The target is a luciferase-like domain-containing protein from Pseudomonadota: MSSNQVVYGMAMRNFVAYPELPDPAALIERGVWLEDLGFESVWVWDHILLGVEPHFPIIESLSLLTALAVKTSTIKLGTGVLILPLRNPVILAKQLSSMDVISGGRLLLGLASGWYKREFDAVGIDFHQSGAGSWTRTWIFWSPCGPRTRLPASTRHTI

The starting design is a 92-residue minibinder: MSFFDFLGGDDDININLEVQIFYNGKPNLIIQGELKDASEEVYKEIREIGEKAKKAKSSEELVDFVEKNFKKFAEKYGLKLKIEVEDYEEED

Computed backbone of the complex, before any changes:
Amino acid sequence: MSSNQVVYGMAMRNFVAYPELPDPAALIERGVWLEDLGFESVWVWDHILLGVEPHFPIIESLSLLTALAVKTSTIKLGTGVLILPLRNPVILAKQLSSMDVISGGRLLLGLASGWYKREFDAVGIDFHQSGAGSWTRTWIFWSPCGPRTRLPASTRHTI
Amino acid sequence: MSFFDFLGGDDDININLEVQIFYNGKPNLIIQGELKDASEEVYKEIREIGEKAKKAKSSEELVDFVEKNFKKFAEKYGLKLKIEVEDYEEED
Repeated sequence: MSSNQVVYGMAMRNFVAYPELPDPAALIERGVWLEDLGFESVWVWDHILLGVEPHFPIIESLSLLTALAVKTSTIKLGTGVLILPLRNPVILAKQLSSMDVISGGRLLLGLASGWYKREFDAVGIDFHQSGAGSWTRTWIFWSPCGPRTRLPASTRHTI
Repeated sequence: MSFFDFLGGDDDININLEVQIFYNGKPNLIIQGELKDASEEVYKEIREIGEKAKKAKSSEELVDFVEKNFKKFAEKYGLKLKIEVEDYEEED
């Protein structure tokens, strides 16, 4: 039995459909509750903007995970998935390293190139020059027990 | 398939349950549904299914196990679930 190849966790919707607003206290309580139930990981969505009519107010992923890190002690905290080009890479690296320290090494990173031009426009990043849409691979995680894994292109389908 | 198909725009799925399952560090399955009764018992059963899924020795075995068990779970609790399977090109 080499390293375990199956990981599962609960994703939390850190967004809601307008005119509702997300409830950060409820999301934090849910993360604590999932930890108490023995779940190994919890995941949140990453967007700066989401939707256009309706739009979807969203709590920023790294901020929410940091709040969860302070309120939890064992559950792993994941991005499913972080849109890498939307952030300055140096600032992001500092933020992630800080979150790693704050969480005691519980951060899991799923990564993607992004696909939603409006959020690139909102942050002042040229969608076409950023590499958005040029790769769809999701880098899911490195775990304490395994090597880093880089995901190839993916296709989604419903059963 | 756009990301917004996943969000369920104007369809009547009000998703408040989502389980993500990864195989070899890759997203493999997503189970989504609407819980009318979010009891602790329901979540403990999800965790039990997930722990047993760790015994799968292949992606195919994992998919078969998850589909069978989450369909039984959905029937037991009267839930409407969507199970989505991610296909990945093999790395060579």

At the outset, the binder's first strand pairs with the target strand running from Val7 to Ala11. Its first helix lies against the target's Trp33, Leu34, Leu37 and Phe39, and its N-terminal loop reaches the target's Trp45 and Trp115. All structures and binding outcomes here are predictions, not measurements. Each candidate is compared with the parent sequence, meaning the best design so far.

Q: Would ordering I46E/K54A give me a better binder than I have now?

A: No, a far worse one is predicted. Binder Ile46 rests on target Phe39, whereas glutamate leaves that ring and hydrogen-bonds to target Tyr8. Binder Lys54 forms a salt bridge with target Glu40 and lies along Asn4, Val6 and Tyr8; alanine reaches only Val6. Losing either the hydrophobic contact or the charge pair could be costly.

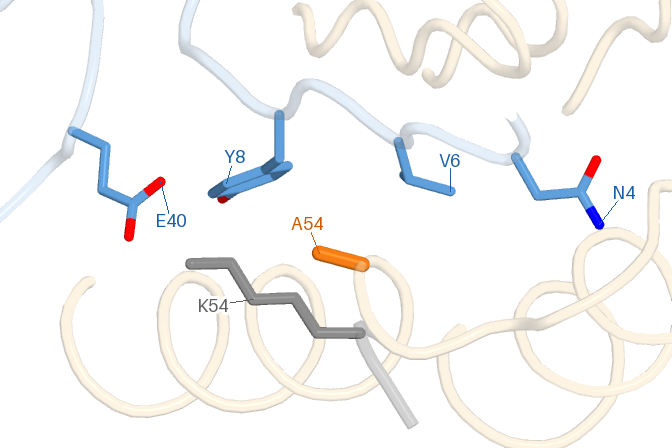
K54A beside target Asn4, Val6, Tyr8 and Glu40, with the old side chain gray, the new one orange and the target's residues blue. Dashes in these pictures mark polar contacts in a single prediction; the description keeps to bonds found in a majority of the models.

Q: What would you expect F4Y/N16Q/E67F to do to the strength of binding?

A: Probably weaken it. Binder Phe4 sits against target Trp115, while tyrosine moves to target Gly51 and Phe56 and hydrogen-bonds to the Gly51 backbone. That may be a poor trade, although the other replacements, both without lasting target contact, could contribute.

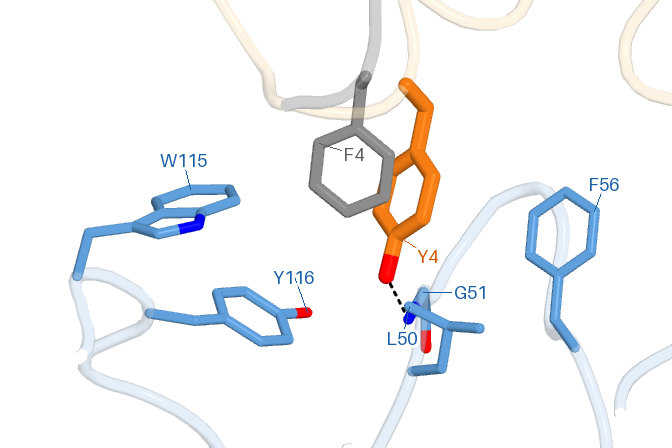
F4Y with target Leu50, Gly51, Phe56 and Trp115.

Q: If the parent sequence acquires Q20N/K71M/E84L, which direction would binding move?

A: Probably nowhere. The shorter Asn20 of the binder loses contact with target Ala11 but keeps the backbone hydrogen bond to target Gly9, which may matter more. Binder positions 71 and 84 make no consistent contact, and the parent sequence stays.

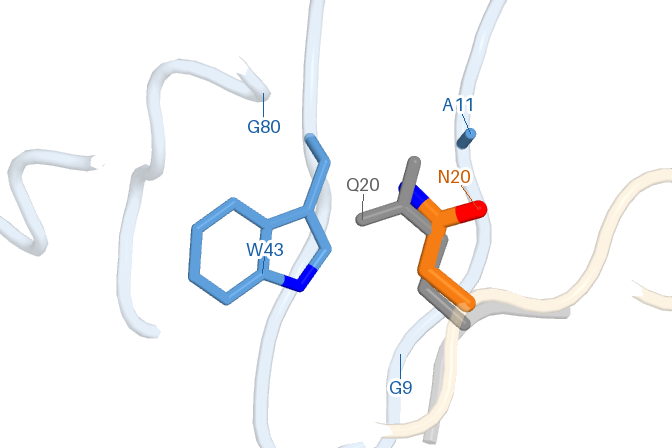
Q20N with target Gly9, Ala11 and Trp43.

Q: What is the effect of F22A/Y43R on binding?

A: Strongly negative in the prediction, which yields no reliable complex. Binder Phe22 had covered target Val7, Trp43 and Ile140, and binder Tyr43 had nestled among target Met10, Trp33, Leu34, Leu37 and Phe39. Alanine is probably too small for the first patch and arginine too polar for the second, but their effects cannot be separated.

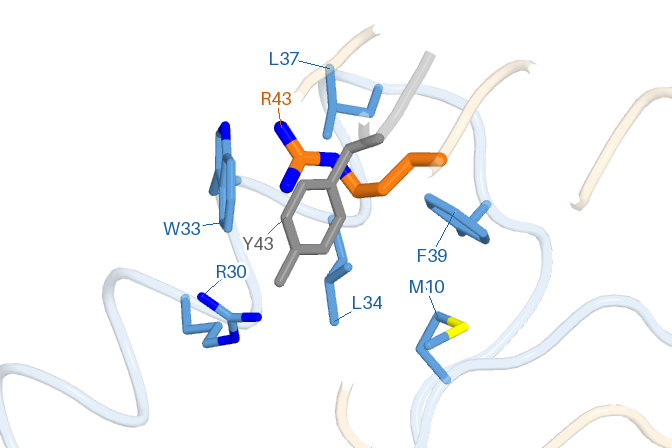
Y43R with target Met10, Trp33, Leu34, Leu37 and Phe39.

Q: Would ordering F3L/F6A/E67K give me a better binder?

A: No, the prediction is an equivalent one, so the parent sequence stays. Binder Phe3 touches target Trp45, Leu50 and Trp115; leucine keeps only Trp45, adding a hydrogen bond through its backbone. Binder Phe6 only grazed Trp45, and position 67 stays clear. The binder shifts, losing its hold on target Ala11 but gaining contacts with Gln5, Val7 and Trp139, which may compensate.

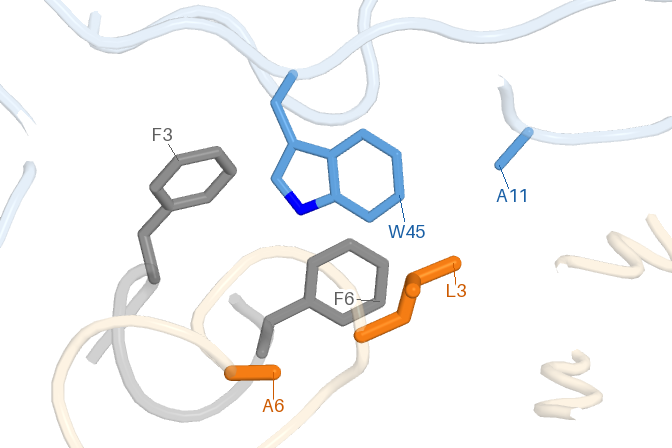
F3L/F6A near target Ala11 and Trp45, with the old binder laid onto the new pose.

Q: What would you expect F22Y/Y88I to do to binding, if anything?

A: Probably nothing, and neither replacement is kept. Binder Tyr22 retains the backbone bond to target Val7 and the contact with Trp43, though it no longer packs against Val7 or Ile140. An aromatic ring with a hydroxyl seems acceptable here. Binder position 88 does not engage the target.

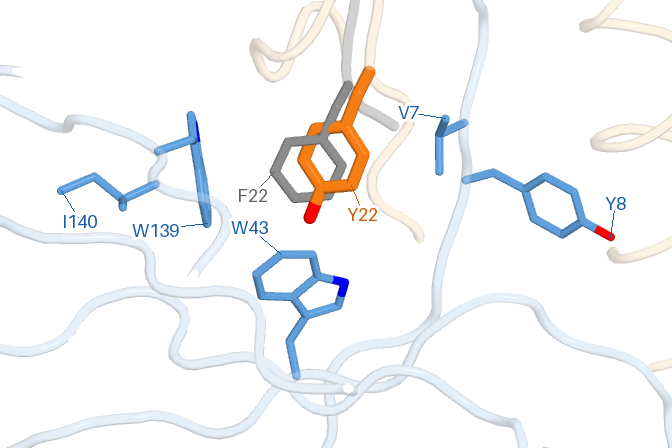
F22Y with target Val7, Trp43 and Ile140.

Q: With F3L/K71L in the parent sequence, which way would binding go?

A: It most likely stays flat, and the parent sequence stands. Binder Leu3 again holds target Trp45 while giving up Leu50 and Trp115, and position 71 remains off the interface. Position 3 appears not to need a ring.

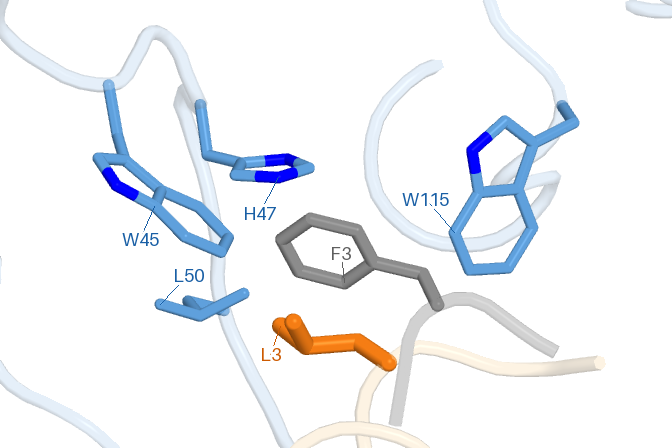
F3L with target Trp45, Leu50 and Trp115.

Q: What is the predicted effect of R47L/E51M?

A: Negative. Binder Arg47 hydrogen-bonds to the backbone of target Leu37; leucine cannot, though it still touches target Gly38 and Phe39. Binder Glu51 hydrogen-bonds to target Tyr8, while methionine finds no stable partner. The lost polar bonds seem to outweigh any relief from removing a negative charge near target Glu40.

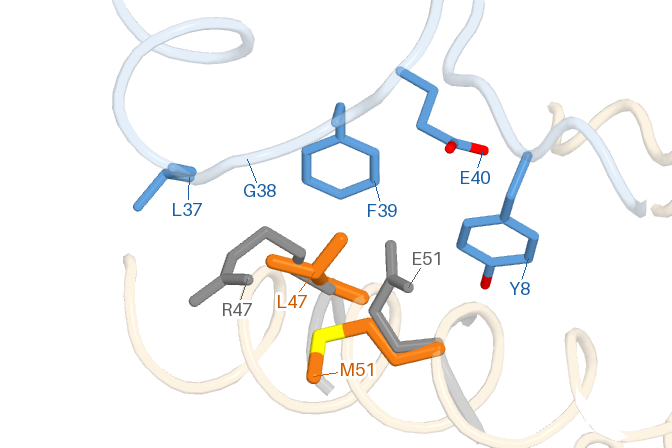
R47L/E51M with target Tyr8, Leu37, Gly38, Phe39 and Glu40.

Q: Would I get a better binder by ordering E18D/F22Y/K54F?

A: No, a much worse one is expected, with no dependable binding pose. Since F22Y was tolerated earlier, suspicion falls on the other replacements or the combination. Phenylalanine cannot reproduce binder Lys54's salt bridge to target Glu40, and aspartate, which tends to disfavor strands, may disturb binder position 18's pairing with target Ala11.

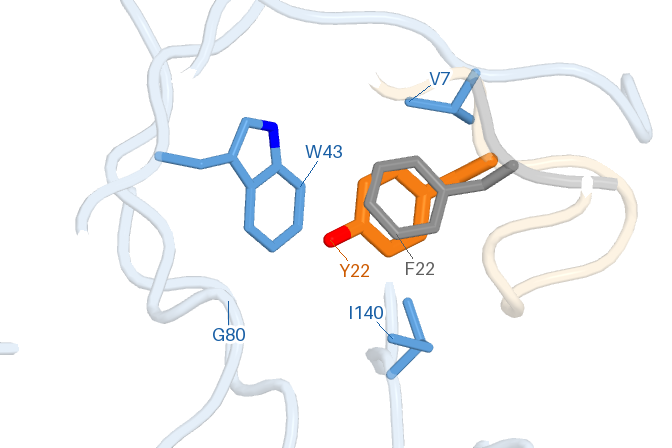
F22Y near target Val7, Trp43 and Ile140, with the variant laid onto the earlier design's pose.

Q: What would you expect G8L/A38D to do to the strength of binding?

A: Probably strengthen it, and this candidate becomes the parent sequence. Binder Ala38 merely brushed target Trp33, but aspartate forms a salt bridge with target Arg30. Binder Gly8 had no regular partner, and leucine now meets target Leu50. Both additions suit their neighbors, and either could explain the gain.

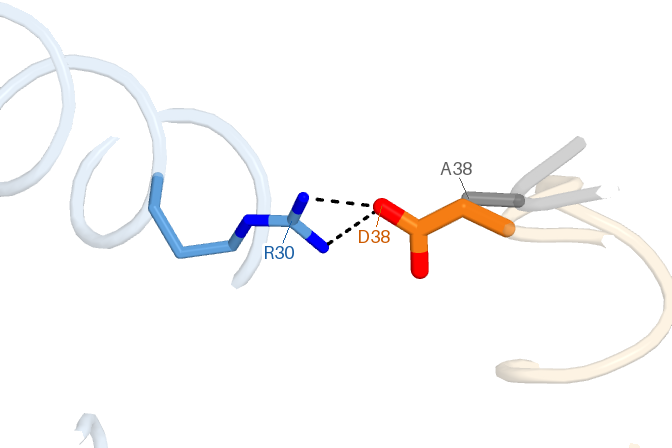
A38D with target Arg30.

Q: Suppose the parent sequence acquires G25I/E86Q; where does binding go?

A: Downward, most likely. Binder Ile25 leans on target Trp139 but loses the backbone hydrogen bond that glycine made with it. Binder Gln86 gains a hydrogen bond to target Arg137. A branched side chain may strain the loop, or removing the acid may reduce attraction to that arginine; the contacts do not settle it.

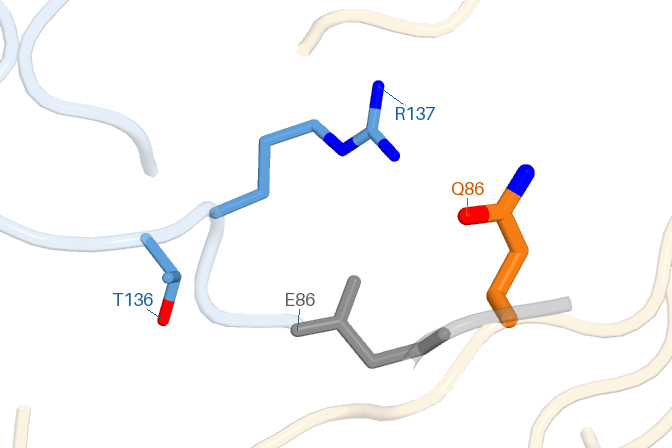
E86Q with target Thr136 and Arg137.

Q: What is the effect of I15W/F22P on binding?

A: It is predicted to be negative, despite added contacts. Binder Trp15 stays on target Arg13 and also reaches Trp45. Binder Pro22 keeps phenylalanine's contacts with target Val7, Trp43 and Trp139 and adds Phe141. Proline lacks a backbone NH and may distort the strand, though the contacts alone do not explain the decline.

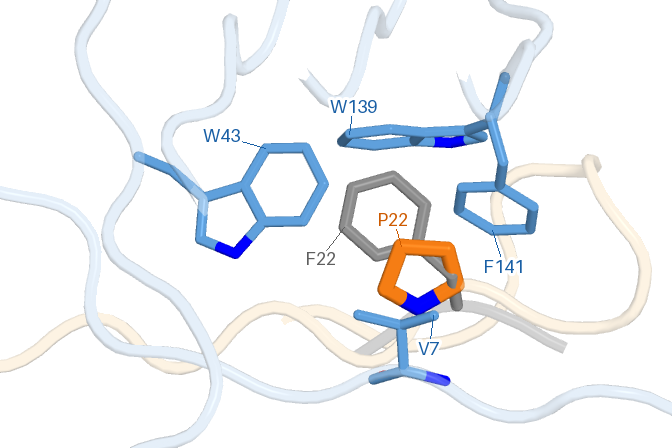
F22P with target Val7, Trp43, Trp139 and Phe141.

Q: Would ordering G25M/I46V improve on what I have now?

A: No, it is modelled as equivalent and is not adopted. Binder Val46 preserves the contact with target Phe39, so a smaller hydrophobic residue seems sufficient. Binder Met25 trades the backbone bond to target Trp139 for contact with Ile140 and Phe141, suggesting that losing this bond does not by itself explain the drop with G25I/E86Q.

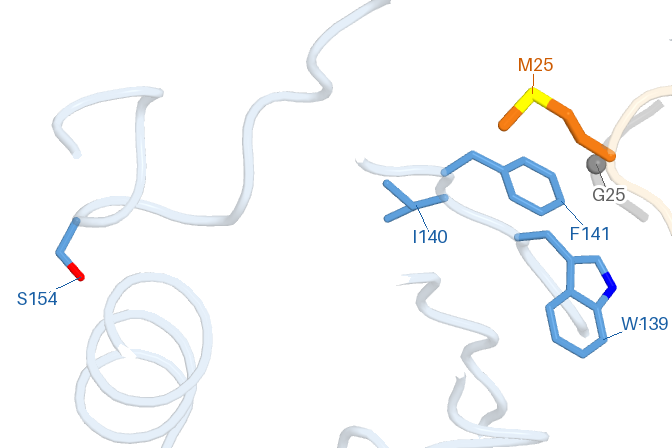
G25M with target Trp139, Ile140 and Phe141.

Q: What would you expect from I15L/E90R?

A: Probably no change in binding, so the parent sequence remains. Binder Ile15 lies against target Arg13, while leucine makes a hydrogen bond to it through the backbone, apparently an even exchange. Binder position 90 has no lasting contact with either charge.

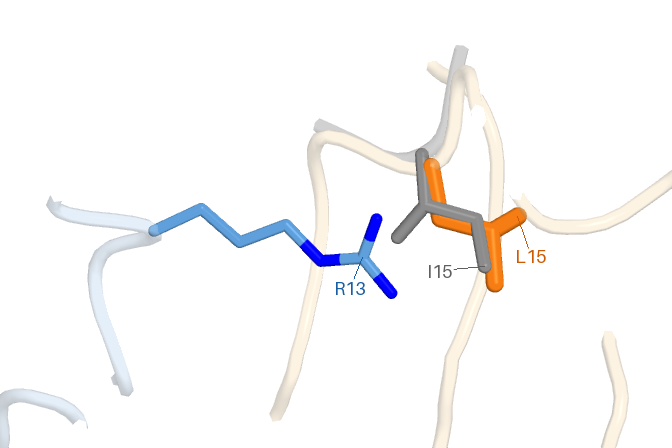
I15L with target Arg13.

Q: If the parent sequence takes on Q20L/Y23F/E75K, which direction would binding move?

A: Upward, most likely, and these replacements are carried forward. Binder position 20 leaves target Gly9 and Ala11, and its new leucine settles on target Trp139. Binder position 23 loses target Val6, and position 75 stays away. The binder rearranges so that its second strand pairs with target Val7, Gly9 and Ala11. Leucine suits the tryptophan surface, but the gain may belong to the whole new arrangement.

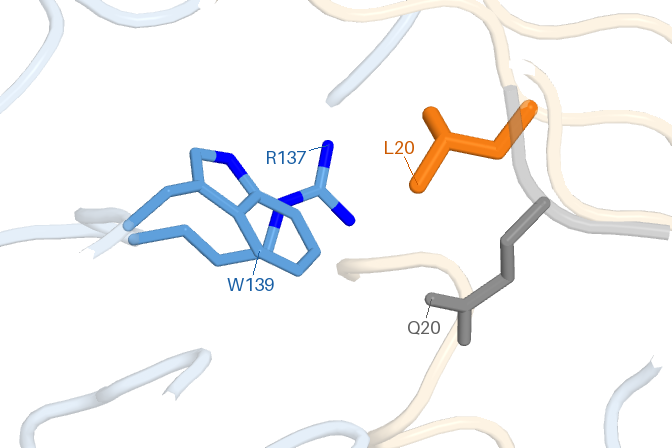
Q20L near target Arg137 and Trp139, with the old binder laid onto the new pose.

Q: What is the expected effect of I31Q/R47A/E51M?

A: Strongly negative. Binder Ile31 pairs with target Gly9 and Ala11 and packs against Met10, all of which glutamine loses. Binder Ala47 keeps only target Phe39, dropping the bond to Leu37, and Met51 scarcely reaches target Tyr8. The pose slips back toward the earlier strand pairing, suggesting that both strand and helix have lost their footing.

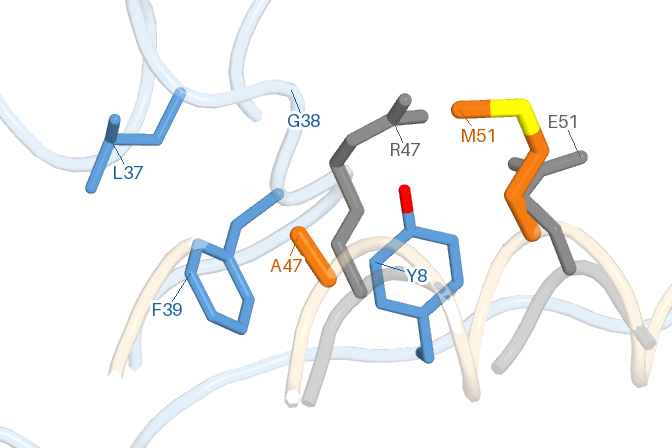
R47A/E51M with target Tyr8, Leu37, Gly38 and Phe39.

The best design overall carries G8L/Q20L/Y23F/A38D/E75K and is predicted to bind better than the start, with a confidently modelled interface: MSFFDFLLGDDDININLEVLIFFNGKPNLIIQGELKDDSEEVYKEIREIGEKAKKAKSSEELVDFVEKNFKKFAKKYGLKLKIEVEDYEEED

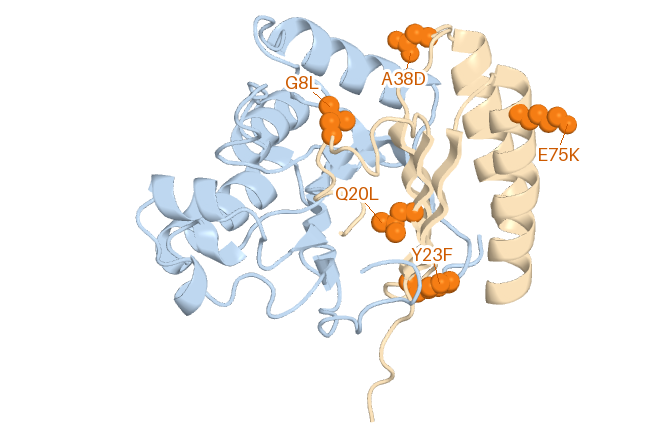
The final complex, with the target pale blue, the binder pale orange and the side chains that differ from the start as orange spheres.

The predictions favor a binder that pairs a strand with the target's Val7 to Ala11, here through binder Pro27, Leu29 and Ile31, with the isoleucine covering target Met10. Beside it they favor hydrophobic side chains at binder positions 20 and 22 against target Trp139 and Phe141, with phenylalanine at 22 (tyrosine was tolerated in the earlier pose). On the helix, they favor binder Tyr43 in the hydrophobic patch around target Trp33 and Phe39, with isoleucine or valine at 46.

Around this core, the favored polar pairs are binder Asp38 with target Arg30, binder Arg47 with the target's Leu37 backbone, binder Glu51 with target Tyr8, binder Lys54 with target Glu40, and binder Glu84 and Glu86 with target Arg137. Because replacements always came in groups, these individual roles are inferred. The predictions argue against charges at binder positions 43 and 46, alanine or proline at 22, glutamine at 31, and nonpolar replacements at 47, 51 and 54.